Interviewer: The site has a phenylalanine on a helix, surrounded by both greasy and polar side chains. It belongs to an ABM domain-containing protein from Alphaproteobacteria, possibly one domain of a longer chain, and the binder is a nanobody.

The target sequence is: MYARIAEFQSTSKVNCDMIIAFFQNVMIPRNIKNGQLSCEVYRVSETTGFVISSFKNKADATKVMKIMADELNEVKGNTKIKLIEGERIFRIDQ

The starting nanobody is: QVQLVESGGGLVQAGGSLRLSCTASGRTDGLLLTAWFRQAPGKERDRVSAIDVGGDATWYHDSVKGRFTISRDNAKNTVYLQMNSLKPEDTAVYYCAALVKDEKRHPRLRFYWGQGTQVTVSS

In silico complex, binder last:
Amino acid sequence: MYARIAEFQSTSKVNCDMIIAFFQNVMIPRNIKNGQLSCEVYRVSETTGFVISSFKNKADATKVMKIMADELNEVKGNTKIKLIEGERIFRIDQ
Amino acid sequence: QVQLVESGGGLVQAGGSLRLSCTASGRTDGLLLTAWFRQAPGKERDRVSAIDVGGDATWYHDSVKGRFTISRDNAKNTVYLQMNSLKPEDTAVYYCAALVKDEKRHPRLRFYWGQGTQVTVSS
Repeated sequence: MYARIAEFQSTSKVNCDMIIAFFQNVMIPRNIKNGQLSCEVYRVSETTGFVISSFKNKADATKVMKIMADELNEVKGNTKIKLIEGERIFRIDQ
Repeated sequence: QVQLVESGGGLVQAGGSLRLSCTASGRTDGLLLTAWFRQAPGKERDRVSAIDVGGDATWYHDSVKGRFTISRDNAKNTVYLQMNSLKPEDTAVYYCAALVKDEKRHPRLRFYWGQGTQVTVSS
């Protein structure tokens, strides 16, 4: 199991809403069809949030990144994005 | 490059229904999604619902889930918002917005707005 966290910060509430709409309706549905296992979007403030994406392995995460790379670069025009990713080393459920 | 025209707003009693329409024209070949926003007096615009160009991915704000339905008619280049069980707190100007990929501009992702349509829900 492999995860990617994308932190995002937009310049305004409206731009943040637009970027979240793009994630929810365009990027995430396509990424799920191309091997992403799950995705969760979290709102932190009117202009900030983060996305947690999970994959079976790093290779699938890399494939999905290649698919969305150009779009992600265009989003950076009005939204700061910081990415971190890694292997799952522990899980516990209730 | 893209023009959006909303229609279907008006005055309705609480519990009533309205259907908003958003028709896109101009250079729509790069259209990726259409969204409805609303702005109540003294508030910022809030996203209400969204639909992708394929019609497969929809999203609703929790405050309208189960009451509002977004859909599209690709033959008419039109997106609809069916608003049922309307409440006074739904009173707002409703804006149609479209996200378009324009290869000739930077950033290539552009958001276009309609002029808005007033929805007023009375008690």

How do they fit together?

Designer: Calculation supplies every structure here, and every verdict on whether a change strengthens, weakens or maintains binding; nothing is measured. Numbering runs sequentially along each chain, with no antibody scheme.

That phenylalanine is the target's Phe22, contacted by the binder's Leu33, Leu99 and Leu109. The nanobody's framework lies against target Lys13, Val14, Asp17 and Gln24. CDR2 meets target Asn25, while CDR3 reaches Met18 and Glu74.

Interviewer: What does A57S do in CDR2?

Designer: It brings a large predicted gain and becomes the current lead. The binder's Ala57 rests against target Asn25 and Pro29, hydrogen bonding to Asn25 through its backbone. Serine gives up Pro29 but bonds to Asn25 with its side chain. A short hydroxyl seems well placed for that amide.

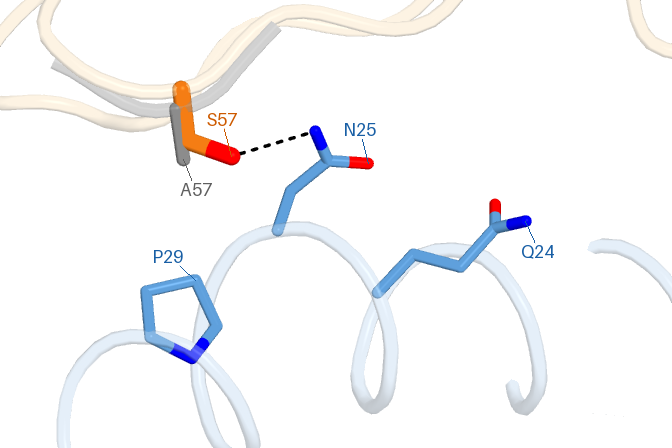
A57S beside target Gln24, Asn25 and Pro29, with the old side chain gray, the new one orange and target residues blue. Dashes in these pictures mark polar contacts in a single prediction; a bond that most other predictions lack is treated as absent in the text.

Interviewer: And S57Q at the same position?

Designer: That mutant underperforms in silico, so serine stays. Glutamine reaches target Pro29, but its bond to Asn25 comes from the backbone, as alanine's did. The binder's Arg47 also loses a hydrogen bond to the backbone of target Asp17. Being polar is apparently not enough; the length has to fit.

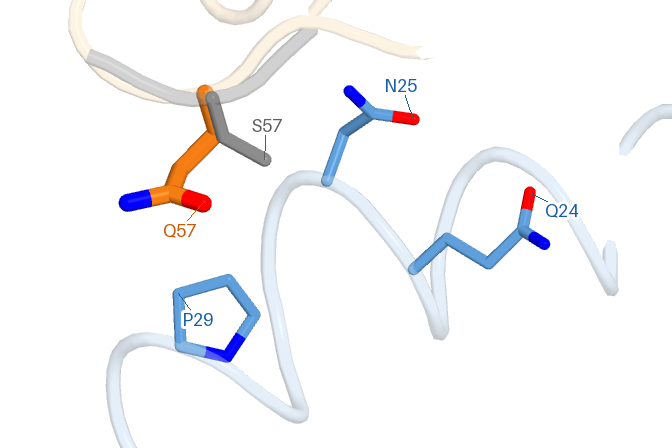
S57Q with target Gln24, Asn25 and Pro29.

Interviewer: What about P107K in CDR3?

Designer: It is predicted to be harmless but no better, and is not kept. Like proline, lysine lies against target Glu74, and it adds a salt bridge to Asp70. Meanwhile, the binder's Arg47 loses its contacts with Asp17, and Arg108 its backbone bond to Glu74. These effects may cancel.

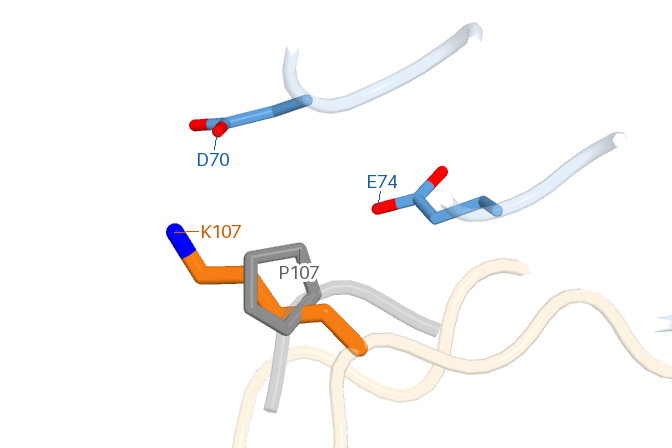
P107K with target Asp70 and Glu74.

Interviewer: How does L109H compare with the current lead?

Designer: It is a predicted loss. The binder's Leu109 touches target Phe22 and Glu74, with a backbone hydrogen bond to the latter. Histidine keeps only the packing against Glu74. A polar ring is probably a poor substitute for leucine beside a hydrophobic phenylalanine.

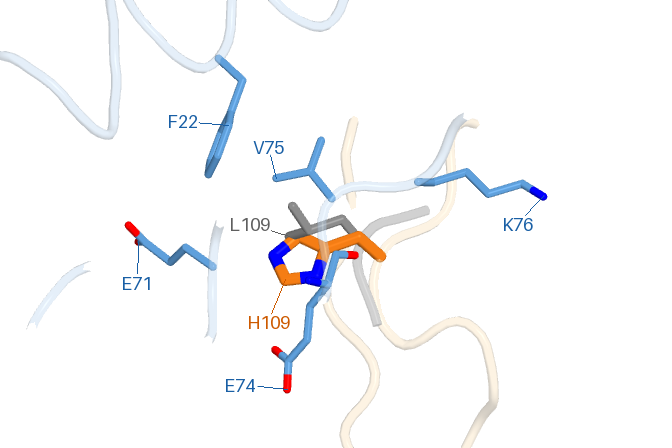
L109H among target Phe22, Glu71, Glu74, Val75 and Lys76.

Interviewer: Back in CDR2, what happens with D52L?

Designer: It is predicted to be severely damaging. The binder's Asp52 only grazes target Asn25, yet the leucine mutant cannot be placed reliably on the target. So slight a contact does not explain the result. Perhaps the aspartate supports the loop's shape.

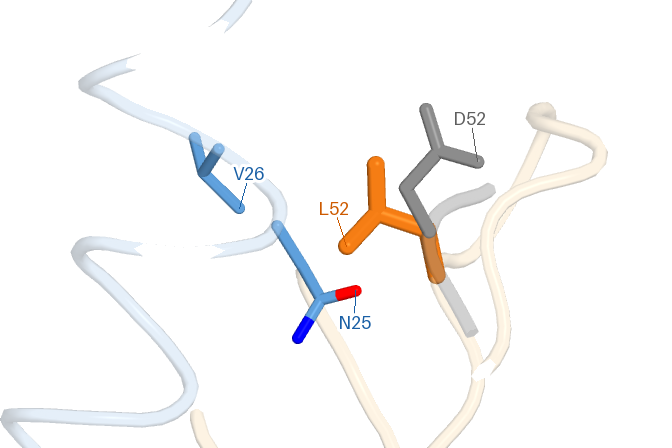
D52L near target Asn25 and Val26.

Interviewer: How does A50G+F111I fare?

Designer: It underperforms badly in silico. The binder's Ala50 brushes target Ala21 and Asn25, and glycine brushes only Asn25. At CDR3 position 111, isoleucine retains phenylalanine's contact with target Met18 and adds Asn15. Contacts elsewhere are both gained and lost. A looser CDR2 or the missing aromatic ring could be responsible, but the pair does not separate them.

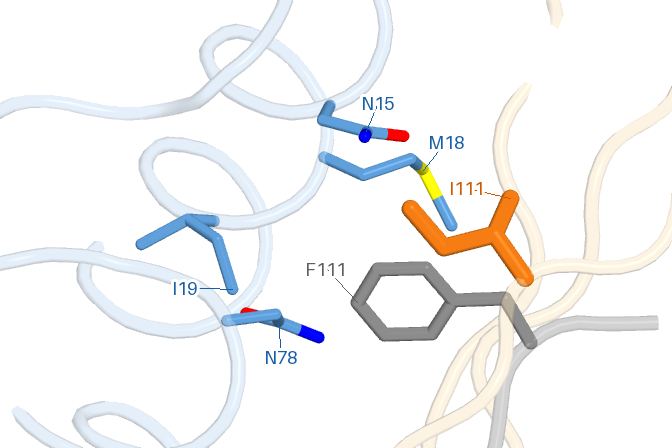
F111I with target Asn15, Met18, Ile19 and Asn78.

Interviewer: What does L32Y do in CDR1?

Designer: It is predicted to be helpful, and joins Ser57 in the current lead. The binder's Leu32 hardly reaches target Phe22 and Val26. Tyrosine settles against both, extends to Glu74 and hydrogen bonds to it. That plausibly suits a spot where a hydrophobic patch borders an acid: the ring covers one and the hydroxyl meets the other.

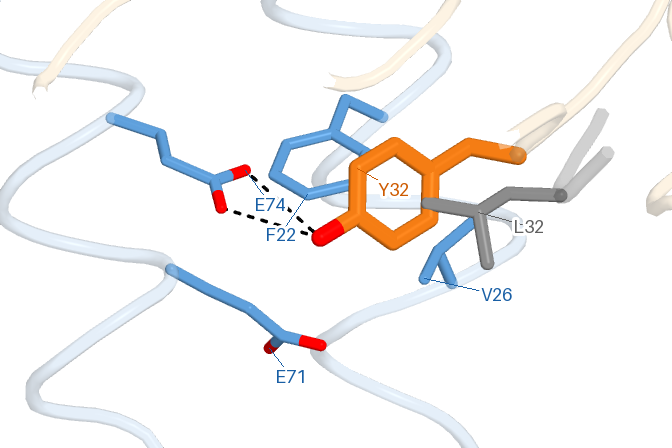
L32Y with target Phe22, Val26, Glu71 and Glu74.

Interviewer: And S57G+F111W?

Designer: The predicted loss is large. Glycine keeps only a backbone bond to target Asn25, without serine's side-chain bond or packing. In the current lead, Phe111 spans target Asn15, Met18 and Ile19, whereas tryptophan touches just Met18. The binder's Tyr32 also lets go of Glu74. Either change could be costly.

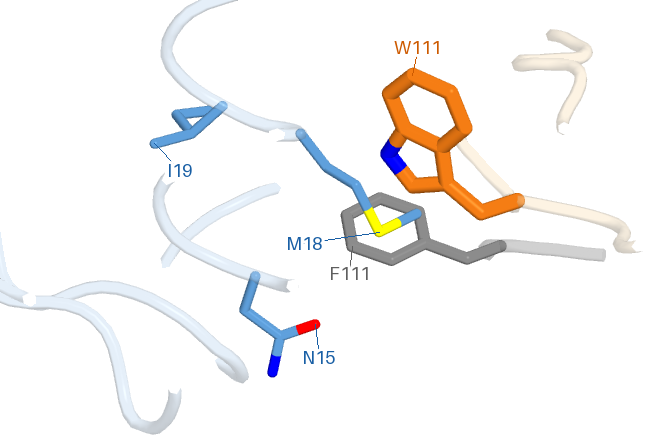
F111W with target Asn15, Met18 and Ile19.

Interviewer: What about A50Y+F111W?

Designer: This pair is predicted to be very harmful too. Tyrosine makes fuller contact with target Ala21 and Asn25 than alanine does. Tryptophan holds Met18 and reaches Ala21, but leaves Asn15 and Ile19. The binder's Tyr32 loses both Phe22 and Glu74. The added bulk may shift the binder; tryptophan is a suspect in both pairs, though it never appears alone.

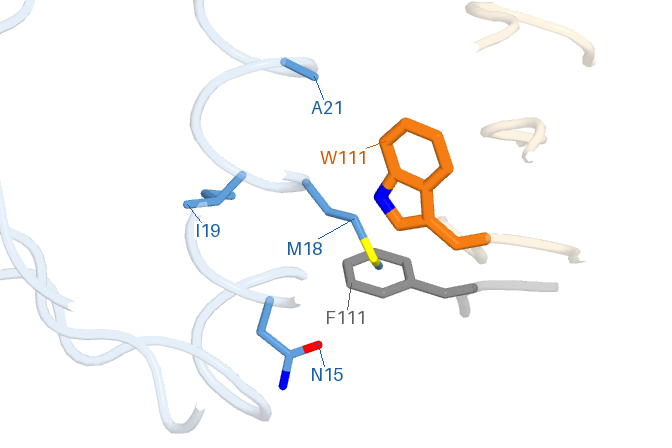
F111W with target Asn15, Met18, Ile19 and Ala21.

Interviewer: How does A97S+L99F play out in CDR3?

Designer: It strongly underperforms the current lead in silico. Serine touches target Met18 as alanine does, and phenylalanine adds Ile19 to leucine's contacts with Met18 and Phe22. However, the binder's Leu33 loses Phe22, and Pro107 loses Glu74. The ring may crowd the patch, or the hydroxyl may be unwelcome beside methionine.

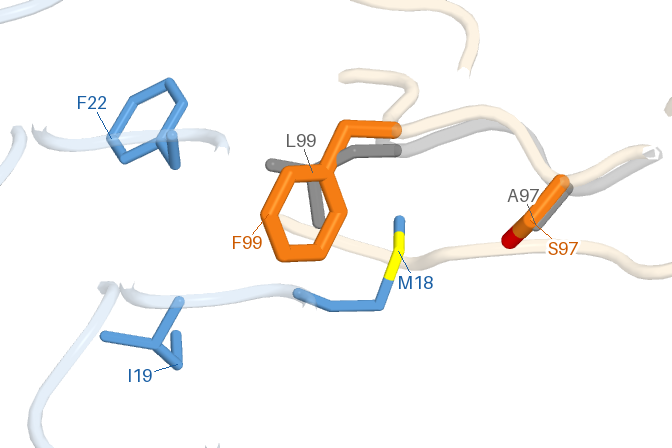
L99F and A97S with target Met18, Ile19 and Phe22.

Interviewer: What does K101R do, also in CDR3?

Designer: It is predicted to be harmful. Both lysine and arginine lie against target Glu74 and form a salt bridge with it, so the local contacts do not explain the difference. Elsewhere, the binder's Leu109 loses a backbone bond to target Asn78, hinting that the broader arginine disturbs the loop.

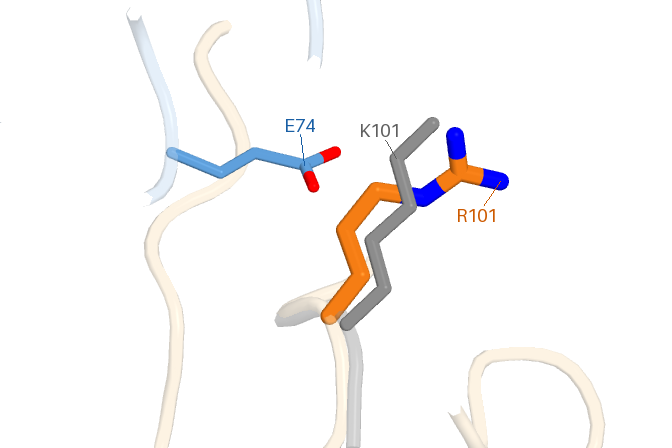
K101R beside target Glu74.

Interviewer: And K101V?

Designer: That gives a large predicted loss. Short, uncharged valine has no lasting contact with the target, so the salt bridge to Glu74 goes. The binder's Tyr32 comes away from Glu74 as well. Lysine may help organize this corner beyond supplying a charge.

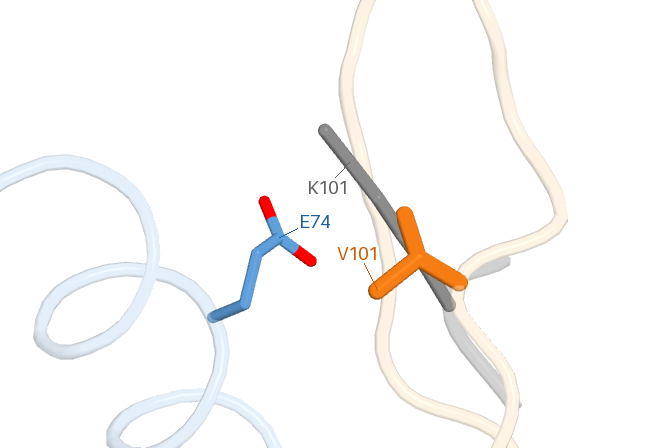
K101V beside target Glu74.

Interviewer: What happens with S57L?

Designer: It is predicted to be highly damaging. Leucine lies against target Asn25 and Pro29, but can bond to Asn25 only through its backbone. The binder's neighboring Thr58 loses its own backbone bond to Asn25. Alanine, glutamine and leucine all touch Pro29 and all trail serine, which suggests that the hydroxyl's bond matters more.

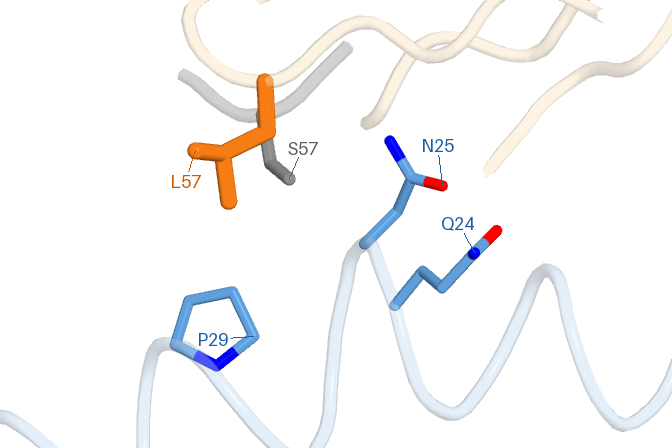
S57L with target Gln24, Asn25 and Pro29.

Interviewer: How about A35Y+P107Q?

Designer: The mutant underperforms by a wide margin in silico. In the current lead, Ala35 at the end of CDR1 skims target Met18, and Pro107 rests on Asn73 and Glu74. The mutant has no trustworthy docked arrangement, so its contacts are unknown. Tyrosine may not fit in alanine's space, but glutamine cannot be cleared.

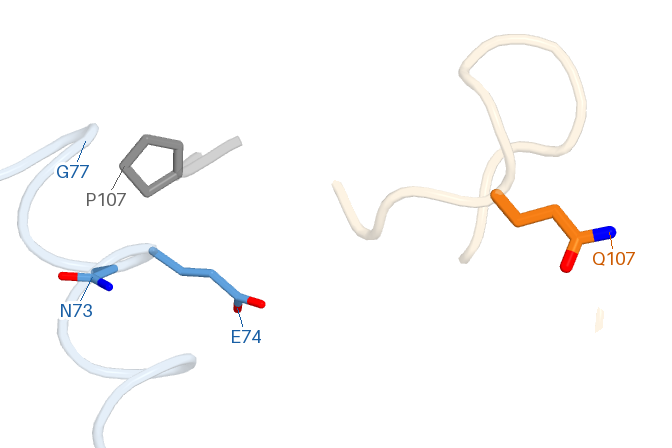
P107Q with target Asn73, Glu74 and Gly77, the mutant overlaid on the earlier design's pose.

Interviewer: What does T58E do in CDR2?

Designer: It is predicted to be tolerated, with no gain, so threonine stays. Threonine's backbone bonds to target Asn25, while glutamate only just touches it, and the binder's Pro107 loses contact with Glu74. Neither interaction appears essential.

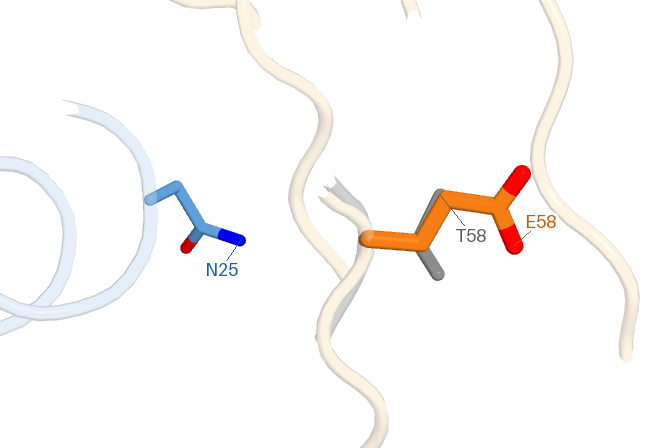
T58E beside target Asn25.

Interviewer: And L99I+P107K?

Designer: This mutant outperforms the current lead in silico, and both changes are carried forward. Isoleucine keeps leucine's contacts with target Met18 and Phe22. Lysine only skims Asn73, Glu74 and Gly77, where proline sat against Asn73 and Glu74. The binder's His106 gains a hydrogen bond to target Asp70 and Tyr32 reaches Glu71, although Lys101 eases away from Glu74.

CDR3 may be settling into a better fit. P107K alone made no difference on an earlier lead, but that does not establish isoleucine as the cause here.

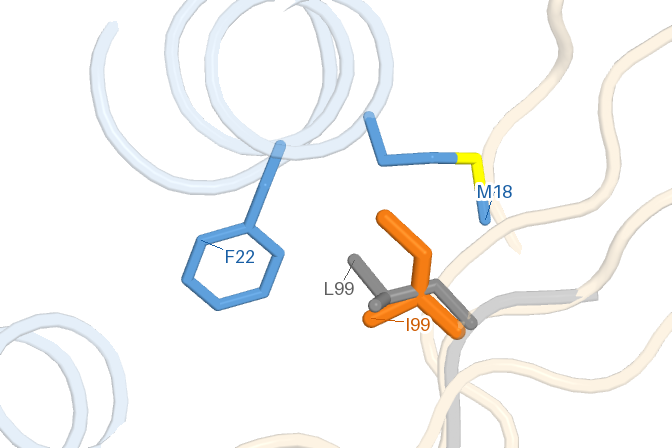
L99I with target Met18 and Phe22.

Interviewer: What does K101V do in this background?

Designer: Again it is predicted to be very harmful, and lysine stays. Here lysine hardly touches target Glu74 and valine actually packs against it, so a lost salt bridge cannot be the explanation. The binder's His106 loses Asp70, and Tyr32 loses Glu71. This fits the idea that Lys101 helps position the surrounding residues.

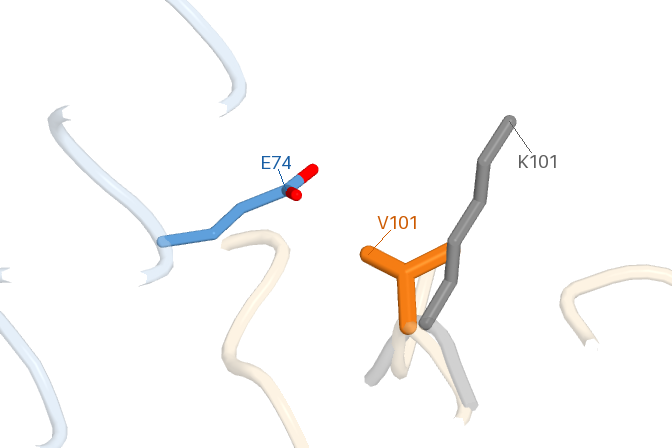
K101V with target Glu74.

Interviewer: Which design comes out best overall?

Designer: The one carrying L32Y+A57S+L99I+P107K. It far outperforms the starting nanobody in silico, and its interface is modelled with confidence.

Its sequence is: QVQLVESGGGLVQAGGSLRLSCTASGRTDGLYLTAWFRQAPGKERDRVSAIDVGGDSTWYHDSVKGRFTISRDNAKNTVYLQMNSLKPEDTAVYYCAAIVKDEKRHKRLRFYWGQGTQVTVSS

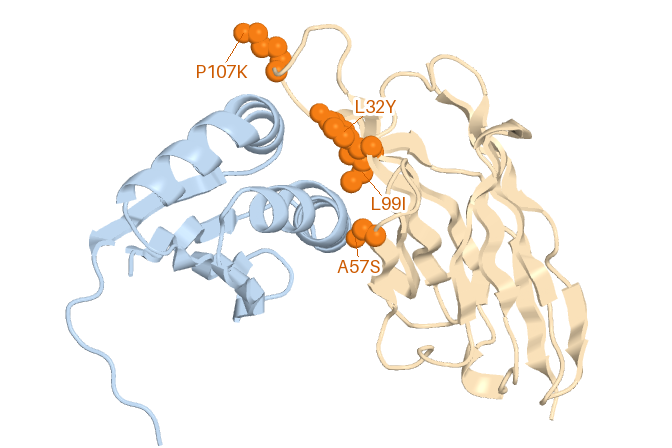
The whole final complex, with the target pale blue, the binder pale orange and side chains that differ from the start as orange spheres.

Interviewer: What does this target want from a binder?

Designer: The predictions favor well-fitted hydrophobic side chains over target Met18, Ile19 and Phe22: the binder's Ile99, Leu109 and Phe111. At binder position 32 they favor tyrosine, linking target Phe22 and Val26 to Glu74, and at 57 a small hydroxyl for target Asn25. Near the target's acidic Asp70 and Glu74, His106 supplies hydrogen bonds, and lysine is the preferred residue at 101.

The framework also carries the modelled interface, though it is never varied. Its Asp46 pairs with target Lys13, Arg47 bonds to Gln24, and Phe37 and Trp113 lie against Met18.

The predictions argue against glutamine or leucine at binder position 57, histidine at 109, leucine at 52, and arginine or valine at 101. Bigger aromatics at 35, 50, 99 and 111 are doubtful, although each appears only alongside another change. Throughout, they favor side chains that fit while leaving their neighbors' useful contacts intact.